Designing an antibody Fv against a DUF2849 protein from Albimonas

A surface that mixes oily and charged side chains poses a double problem: a binder must cover the first kind while compensating the second for any water it displaces. The largely helical site on this DUF2849 domain-containing protein from Albimonas is such a surface. All structures and outcomes here are computational, with a model's predictions, not laboratory measurements, deciding each comparison.

Target sequence: MAKTFKPVVLTANALEGGEAVWWTGAGWSPRFAEACPARSDDEARMFETLGMAPLFERMVVGPYLAEVEMTEQGLVPGSRREAIRADAAPTFDYLVGAGAREKAA

Starting Fv: VH: QVQLVQSGAEVKKPGSSVKVSCKASGYTSKFQILEWVRQAPGQGLEWMGIILSNGNVLDYNQRFKGRVTITADESTSTAYMELSSLRSEDTAVYYCARHNPEFFLYIDLWGQGTLVTVSS VL: DIVMTQTPLSLSVTPGQPASISCRSSQSLLSRSGKTMLHWYLQKPGQSPQLLIYELSNRASGVPDRFSGSGSGTDFTLKISRVEAEDVGVYYCMQQIELPLTFGQGTKLEIK

Predicted complex (target, then binder):
């Protein structure tokens, strides 16, 4: 049985717009590079619980943990499916989530 | 057997600040979702803000408009709530509370409360 | 913000009789998963609040079955089928579908 923890990120789709977003530790971002990796089983459980939190339900849909790889160049999606999602992200900056109280710019 | 143990009662003058601590004991210092709620004498419950045990604040109640600062020290499993520019109407019992860490995300455990009295 | 409105604000009940407390939300509390994010708390005299009912109708551990919760997306009821002396205190509903989390004003239950 493998005992090596694989890093994961919390991801979902924005309720408005439907684009892929990633949890940054302070909110939801459409930029994969800003994702906050969980680096232990305990952090992964916390991220999973956080993704299910009702406080996000009106901001994002379908939260789940996605595997990532840590490289010299930063986080890399852990599968082709997730790589495609990360490449489809919109080009504008915003935070979606409890830490963001901004109006659309 | 998990407990949230808060710091003792405080008496403060108007215009000063108070910092209330909330220490989680009887479990590891891993991530928890903690909230602060206050209750003025004879009044209802008022939500103040929510923090992760790693120190990330998810939100503040805007009614406090920058007077409240919530922090956490993961190494000691302790959260703090600081309220500045105190007024007499800030006299209240201040509670910390945790979210259930398992599948259901609802407040299931409250600290004993900390009475803060603001008087001239 | 979601406004939570409780009625009545005070209730005096003869022991052994039923009691009913209403809570209304300004918006639906129904989640996409079909759960209603409405919780009930009891604050007994001199104590911290304690969870009674979570997600509309589920009793918390140790809560007697004389307590029940019911309702729809915006209208909710806590019922006590037979009030006992230990039930005195202030009952609060709370919504957990959206930040900021908000409570009802409380309903004080007293024994006649």

Binder residues carry H: or L: for the heavy or light chain, each numbered sequentially, and residues without a prefix belong to the target. Every mutant is built from and compared with the reference, the best design so far.

L:M37Q changes a methionine in light-chain loop CDR-L1 that rests against Pro54. Following this mutation, the complex is predicted to be about equally stable, so the reference stands. Glutamine also rests on Pro54, suggesting that a polar side chain of similar length can serve here. Elsewhere, H:Asn56 loses its hydrogen bond to the Gly25 backbone.

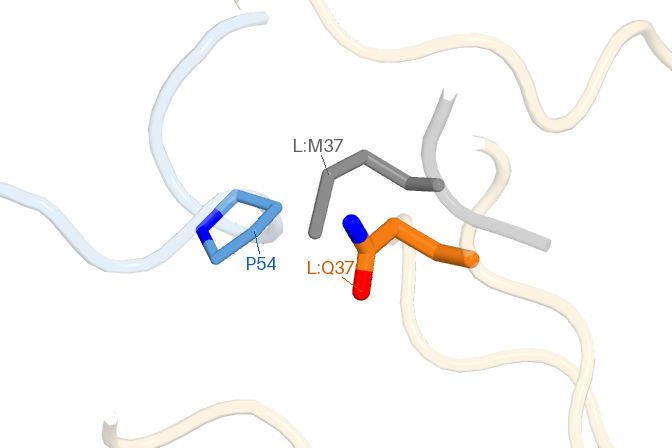
L:M37Q beside Pro54, with the old side chain in gray, the new one in orange and target residues in blue. Here and below, any dashes link polar atoms that lie close in one sampled model; some don't hold up in repeat predictions, and the text doesn't count them.

H:I33L alters a CDR-H1 isoleucine that only grazes Leu50. Per the model, binding moves upward, and this mutant becomes the reference. Leucine makes similarly faint contact, now with Leu55, so the contacts do not explain the gain.

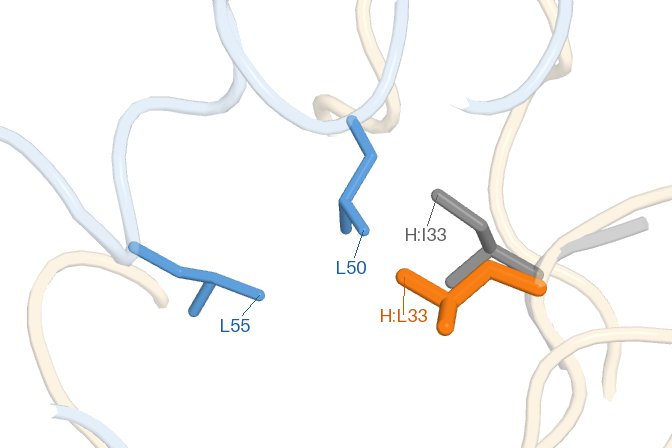
H:I33L with target residues Leu50 and Leu55.

H:V57T replaces a CDR-H2 valine that brushes Gly25 and Ala26. As a result, predicted affinity drops, and valine stays. Threonine brushes only Ala26. Since it has valine's shape with a hydroxyl in place of a methyl, the added polarity may be the cost, though such sparse contacts give little evidence.

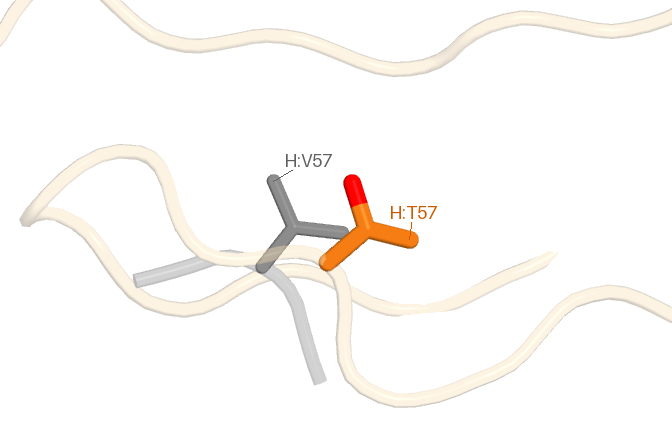
H:V57T, with no target residue near enough to draw.

H:D59I and L:S31R come together, changing a CDR-H2 aspartate at the edge of Ala98 and a CDR-L1 serine that scarcely reaches Glu57. Against the reference, the pair is modelled as stronger, and both mutations are carried forward. H:Ile59 lies against Trp23 and Ala98. L:Arg31 contacts Pro54 and Glu57, forms a salt bridge with the latter and hydrogen-bonds to the Met52 backbone. Its long, positively charged side chain looks well matched to this spot, but this mutant cannot divide the credit.

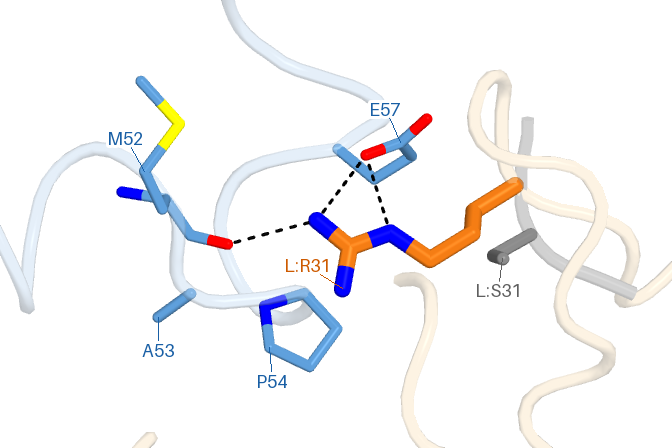
L:S31R with Met52, Ala53, Pro54 and Glu57.

H:I59D with L:R31L removes the isoleucine touching Trp23 and Ala98 and the arginine engaging Met52, Pro54 and Glu57. This mutant is classed as lowering predicted affinity and is set aside. The binder shifts, and the aspartate finds no lasting contact. Leucine lies against Pro54, Glu57 and Arg58 but cannot supply arginine's hydrogen bond or salt bridge. Either mutation could be responsible.

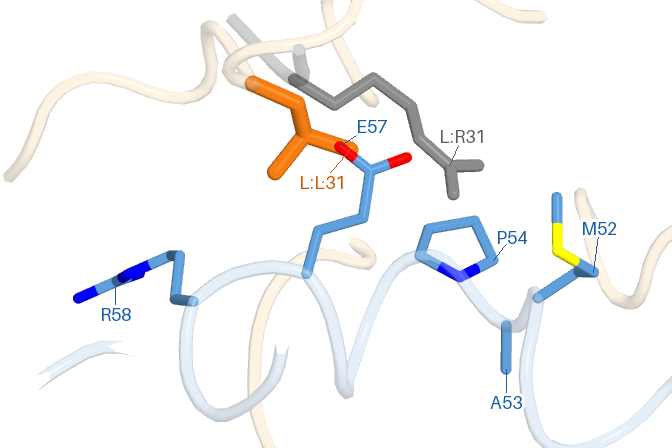
L:R31L with Met52, Ala53, Pro54, Glu57 and Arg58.

L:S28Q with L:R31L changes the same arginine and a CDR-L1 serine whose backbone hydrogen-bonds to Arg58. When both enter the reference, predicted binding is weakened, and neither is kept. Glutamine only skims Arg58, while leucine retains contact with Pro54 and Glu57 without the polar bonds. Neighboring L:Arg32 also loses its salt bridge to Glu57, so the cost may be spread across the loop.

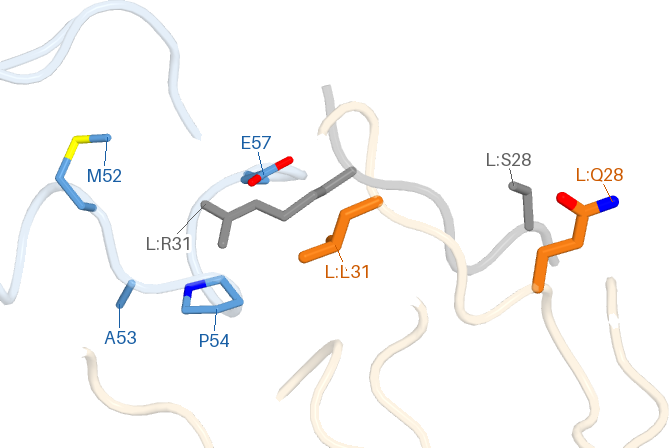
L:R31L and L:S28Q, shown with Met52, Ala53, Pro54 and Glu57.

H:K30H and L:R32H replace two basic residues. The CDR-H1 lysine forms a salt bridge with Asp42, while the CDR-L1 arginine forms one with Glu57 and hydrogen-bonds to the backbones of Glu57 and Val60. Following these mutations, the modelled complex is far less stable, and the reference stands. The binder cannot be placed reliably, so its new contacts are unknown. Histidine is shorter and mostly uncharged at neutral pH, making it a plausibly poor substitute in either bridge.

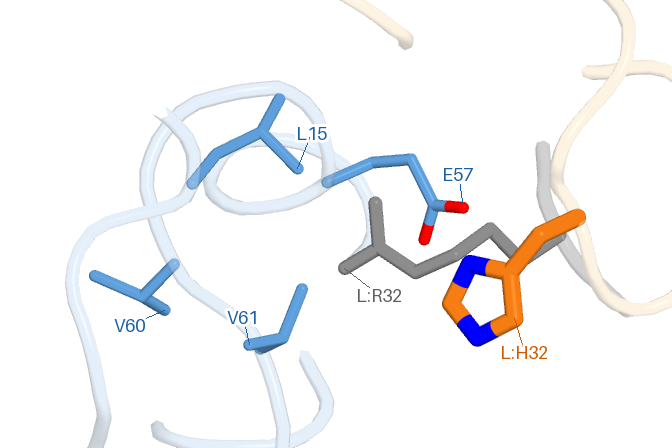
L:R32H with Leu15, Glu57, Val60 and Val61.

L:R32Y changes only that arginine, with its bonds to Glu57 and Val60. Per the model, binding moves sharply downward, so arginine stays. Tyrosine keeps the hydrogen bond from its own backbone to Glu57 but loses the other interactions. Arginine's charge and multiple hydrogen-bond donors appear to be what this position needs.

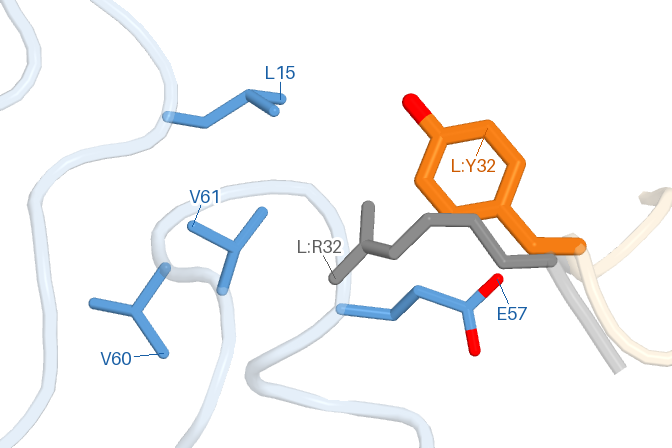
L:R32Y with Leu15, Glu57, Val60 and Val61.

H:V57L and H:L58F enlarge adjacent CDR-H2 residues. In the current reference, the valine touches Trp23 and Leu50, and the leucine shares a backbone-to-backbone hydrogen bond with Gly25. As a result of the pair, computed affinity falls, and both are dropped. H:Leu57 keeps valine's partners, but H:Phe58 merely grazes Gly25 and Ala26, and H:Asn56 loses its hold on Trp23 and Phe47. The extra bulk may disturb how the loop's backbone meets the target.

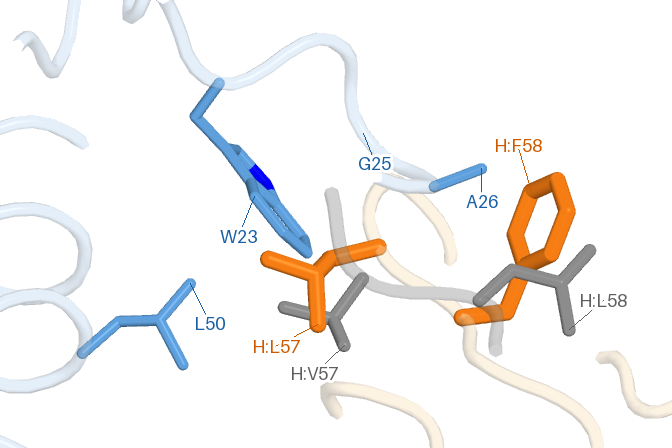
H:V57L and H:L58F with Trp23, Gly25, Ala26 and Leu50.

H:N56G with L:R31L changes a CDR-H2 asparagine that touches Cys36, Met46 and Phe47 and bonds through its backbone to Trp23, along with the arginine linking Met52 and Glu57. The prediction marks this mutant as strongly affinity-lowering, and it is discarded. Glycine holds no consistent contact, and leucine again meets Pro54 and Glu57 without polar bonds. Losses on both chains probably add up.

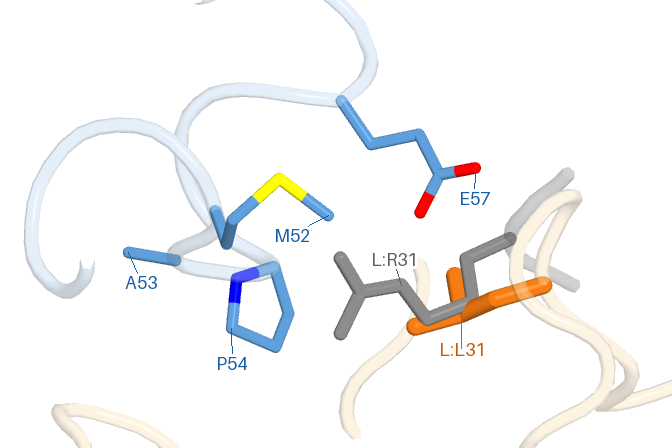
L:R31L with Met52, Ala53, Pro54 and Glu57.

L:Q27Y and L:E98W put aromatic rings in place of a CDR-L1 glutamine and a CDR-L3 glutamate, both only lightly touching Arg58. When they are introduced, predicted binding is greatly weakened, and the reference is retained. No dependable arrangement of the complex emerges. Crowding near Arg58, or removal of a complementary negative charge, is a possible cause.

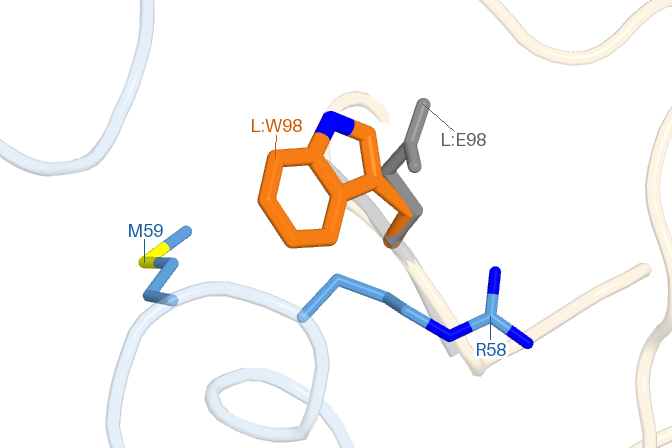
L:E98W laid onto the reference's pose, with Arg58 and Met59.

H:I59D now comes alone, replacing the isoleucine that rests on Trp23 and Ala98. Compared with the reference, it is predicted to be stronger and is carried forward. The binder shifts, and aspartate touches Gly99. H:Leu52 regains Leu50, and H:Asn54 hydrogen-bonds to Glu43 and meets Met46, gains that may outweigh the loss of H:Asn56's contacts with Trp23 and Phe47. This result also implies that L:S31R drove the earlier gain alongside H:D59I, and that L:R31L caused the loss when paired with H:I59D.

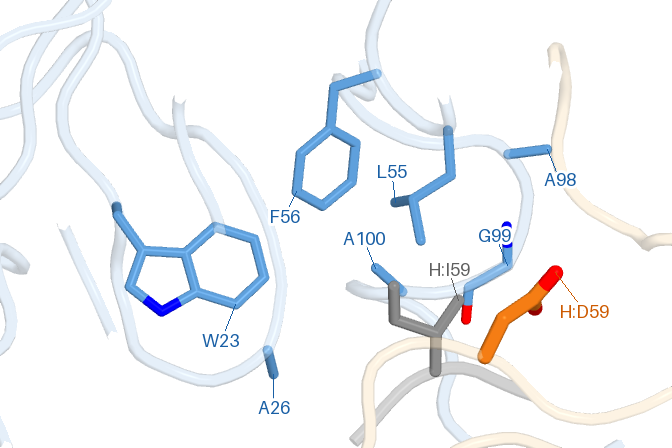
H:I59D with nearby target residues, including Trp23, Ala98 and Gly99.

H:Q32R lengthens a CDR-H1 residue that just reaches Met46. Following this mutation, the complex is computed to be about as stable as before, and the reference is unchanged. Arginine lies more fully against Met46 but forms no salt bridge, and the added contact apparently brings little.

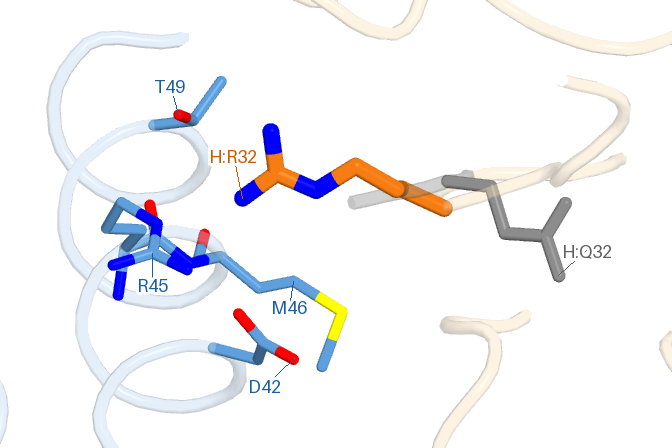
H:Q32R with Asp42, Arg45, Met46 and Thr49.

H:V57W substitutes tryptophan for the CDR-H2 valine, which in this reference skims Gly25 and Ala26. Per the model, binding moves steeply downward, and valine remains. Tryptophan reaches Trp23, Ala26, Phe56 and Arg101, but the binder shifts, separating H:Leu52 from Met46 and Leu50 and breaking the bond between H:Asn54 and Glu43. The large ring seems to gain its contacts at the expense of more useful ones.

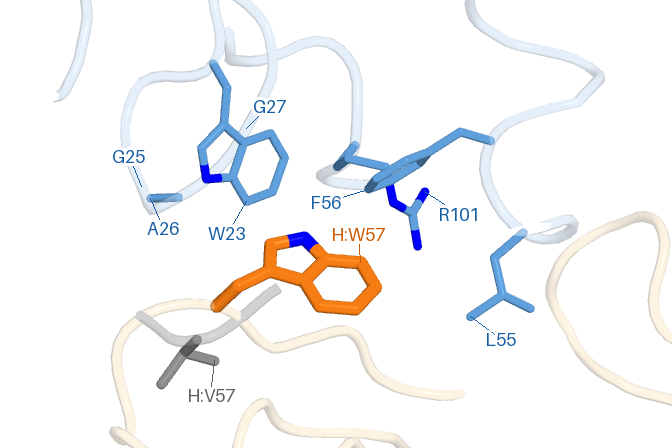
H:V57W with nearby target residues, including Trp23, Ala26, Phe56 and Arg101.

H:L33G and L:R32T shrink the leucine that grazes Leu55 and the arginine bonded to Glu57 and Val60. As a result, much predicted affinity is lost, and neither is kept. The model finds no trustworthy placement for the binder. Threonine lacks arginine's reach and charge, which fits the other replacements there, although glycine may also loosen CDR-H1.

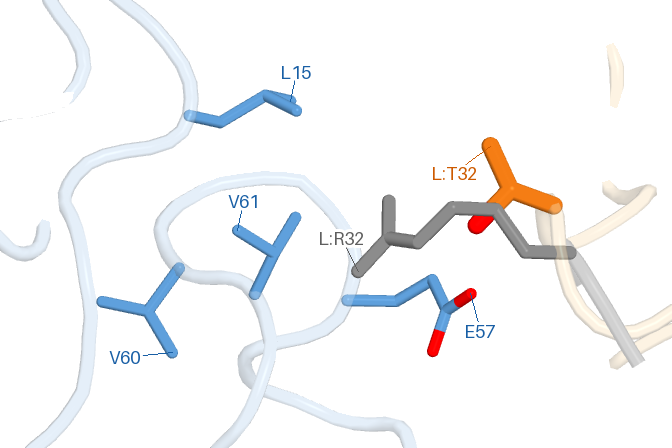
L:R32T laid onto the reference's pose, with Leu15, Glu57, Val60 and Val61.

H:N56Y with L:R31L replaces the asparagine, now resting on Gly25, and the arginine that engages Met52, Pro54 and Glu57. This mutant is predicted to be strongly affinity-lowering and is set aside. Tyrosine touches Gly25 and Cys36, and leucine touches Pro54, Glu57 and Arg58. However, the salt bridges to Glu57 from both L:Arg31 and L:Arg32 disappear. That probably contributes, while tyrosine's share remains uncertain.

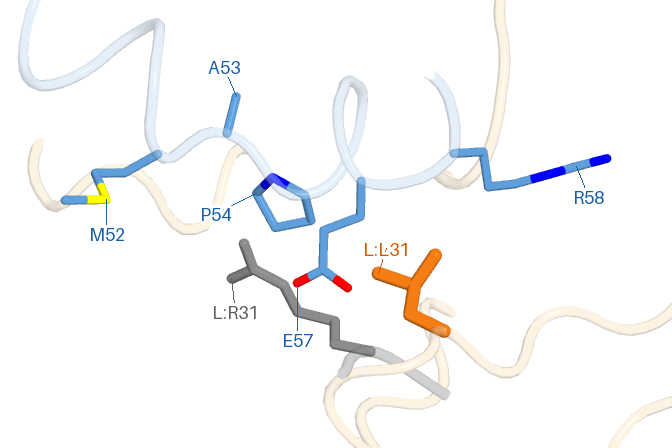
L:R31L among Met52, Ala53, Pro54, Glu57 and Arg58.

H:Q32R with H:L105T changes the glutamine near Met46 and a CDR-H3 leucine that sits against Pro54. When both are introduced, predicted binding improves, and this mutant becomes the reference. Arginine contacts Met46 and hydrogen-bonds to the Arg45 backbone, threonine keeps Pro54, and H:Phe104 gains contact with Met46. Because H:Q32R alone is neutral, threonine seems to matter, by itself or together with arginine. Its smaller size may let neighboring residues settle closer to the target.

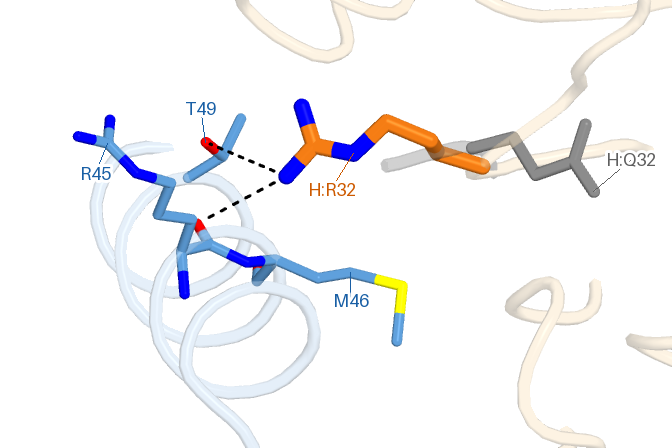
H:Q32R with Arg45, Met46 and Thr49.

H:R32F and H:D59Y replace that arginine, which engages Arg45 and Met46, and the aspartate now touching Ala98. Following these mutations, the predicted complex is less stable, so the reference stands. Phenylalanine finds no persistent partner, and tyrosine only brushes Ala98 and Gly99. H:Leu52 and H:Asn54 lose Met46, and the hydrogen bond to Glu43 breaks. One or both rings may unseat this part of the heavy chain.

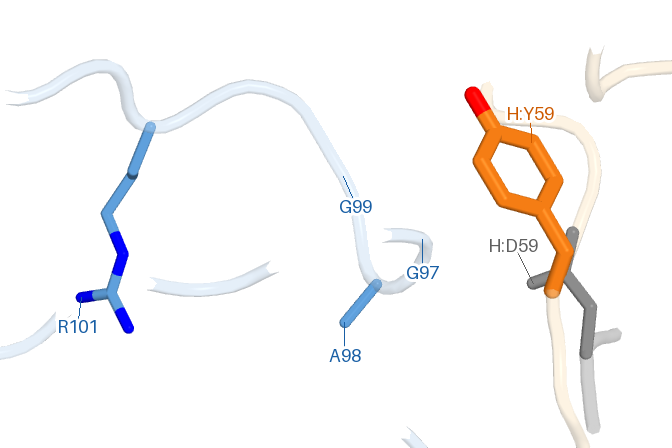
H:D59Y with Gly97, Ala98, Gly99 and Arg101.

The best design overall carries H:Q32R, H:I33L, H:L105T and L:S31R. It is predicted to bind far better than the starting Fv, and its interface is modelled with confidence.

Final Fv: VH: QVQLVQSGAEVKKPGSSVKVSCKASGYTSKFRLLEWVRQAPGQGLEWMGIILSNGNVLDYNQRFKGRVTITADESTSTAYMELSSLRSEDTAVYYCARHNPEFFTYIDLWGQGTLVTVSS VL: DIVMTQTPLSLSVTPGQPASISCRSSQSLLRRSGKTMLHWYLQKPGQSPQLLIYELSNRASGVPDRFSGSGSGTDFTLKISRVEAEDVGVYYCMQQIELPLTFGQGTKLEIK

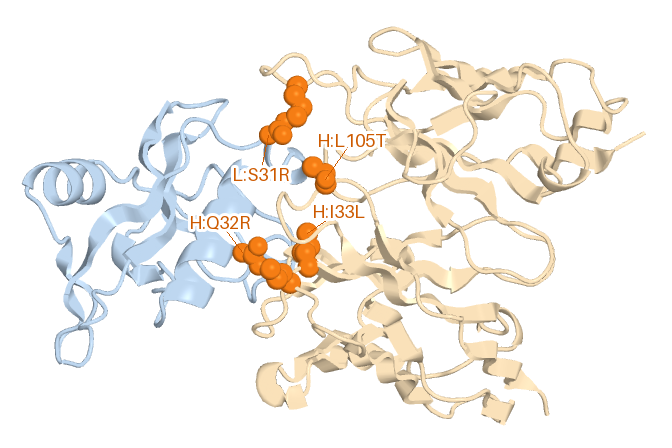
The whole final complex, with the target in pale blue, the binder in pale orange and side chains that differ from the start as orange spheres.

The predictions most clearly favor a pair of arginines, L:Arg31 and L:Arg32, which form salt bridges with Glu57 and hydrogen-bond to the nearby target backbone. Every mutant that replaces either fares worse. Around them, the backbones of L:Ser28 and L:Leu30 bond to Arg58, while L:Met37, L:Gln96, L:Ile97 and L:Leu99 cover the stretch from Pro54 to Arg58. Glutamine is tolerated in place of L:Met37.

On the heavy chain, the favored design covers the oily surface of Trp23, Met46, Leu50 and Leu55 with H:Leu52, H:Leu58 and H:Phe104, and adds a hydrogen bond from H:Asn54 to Glu43. The predictions also prefer H:Leu33 to isoleucine, H:Asp59 to isoleucine, a small nonpolar H:Val57, and compact H:Thr105 together with H:Arg32.

They disfavor threonine or tryptophan in place of H:Val57, and every mutant that adds an aromatic ring fares worse, though most carry a second mutation. Against this target, the predictions reward matched charges and hydrogen bonds to the backbone more consistently than added bulk.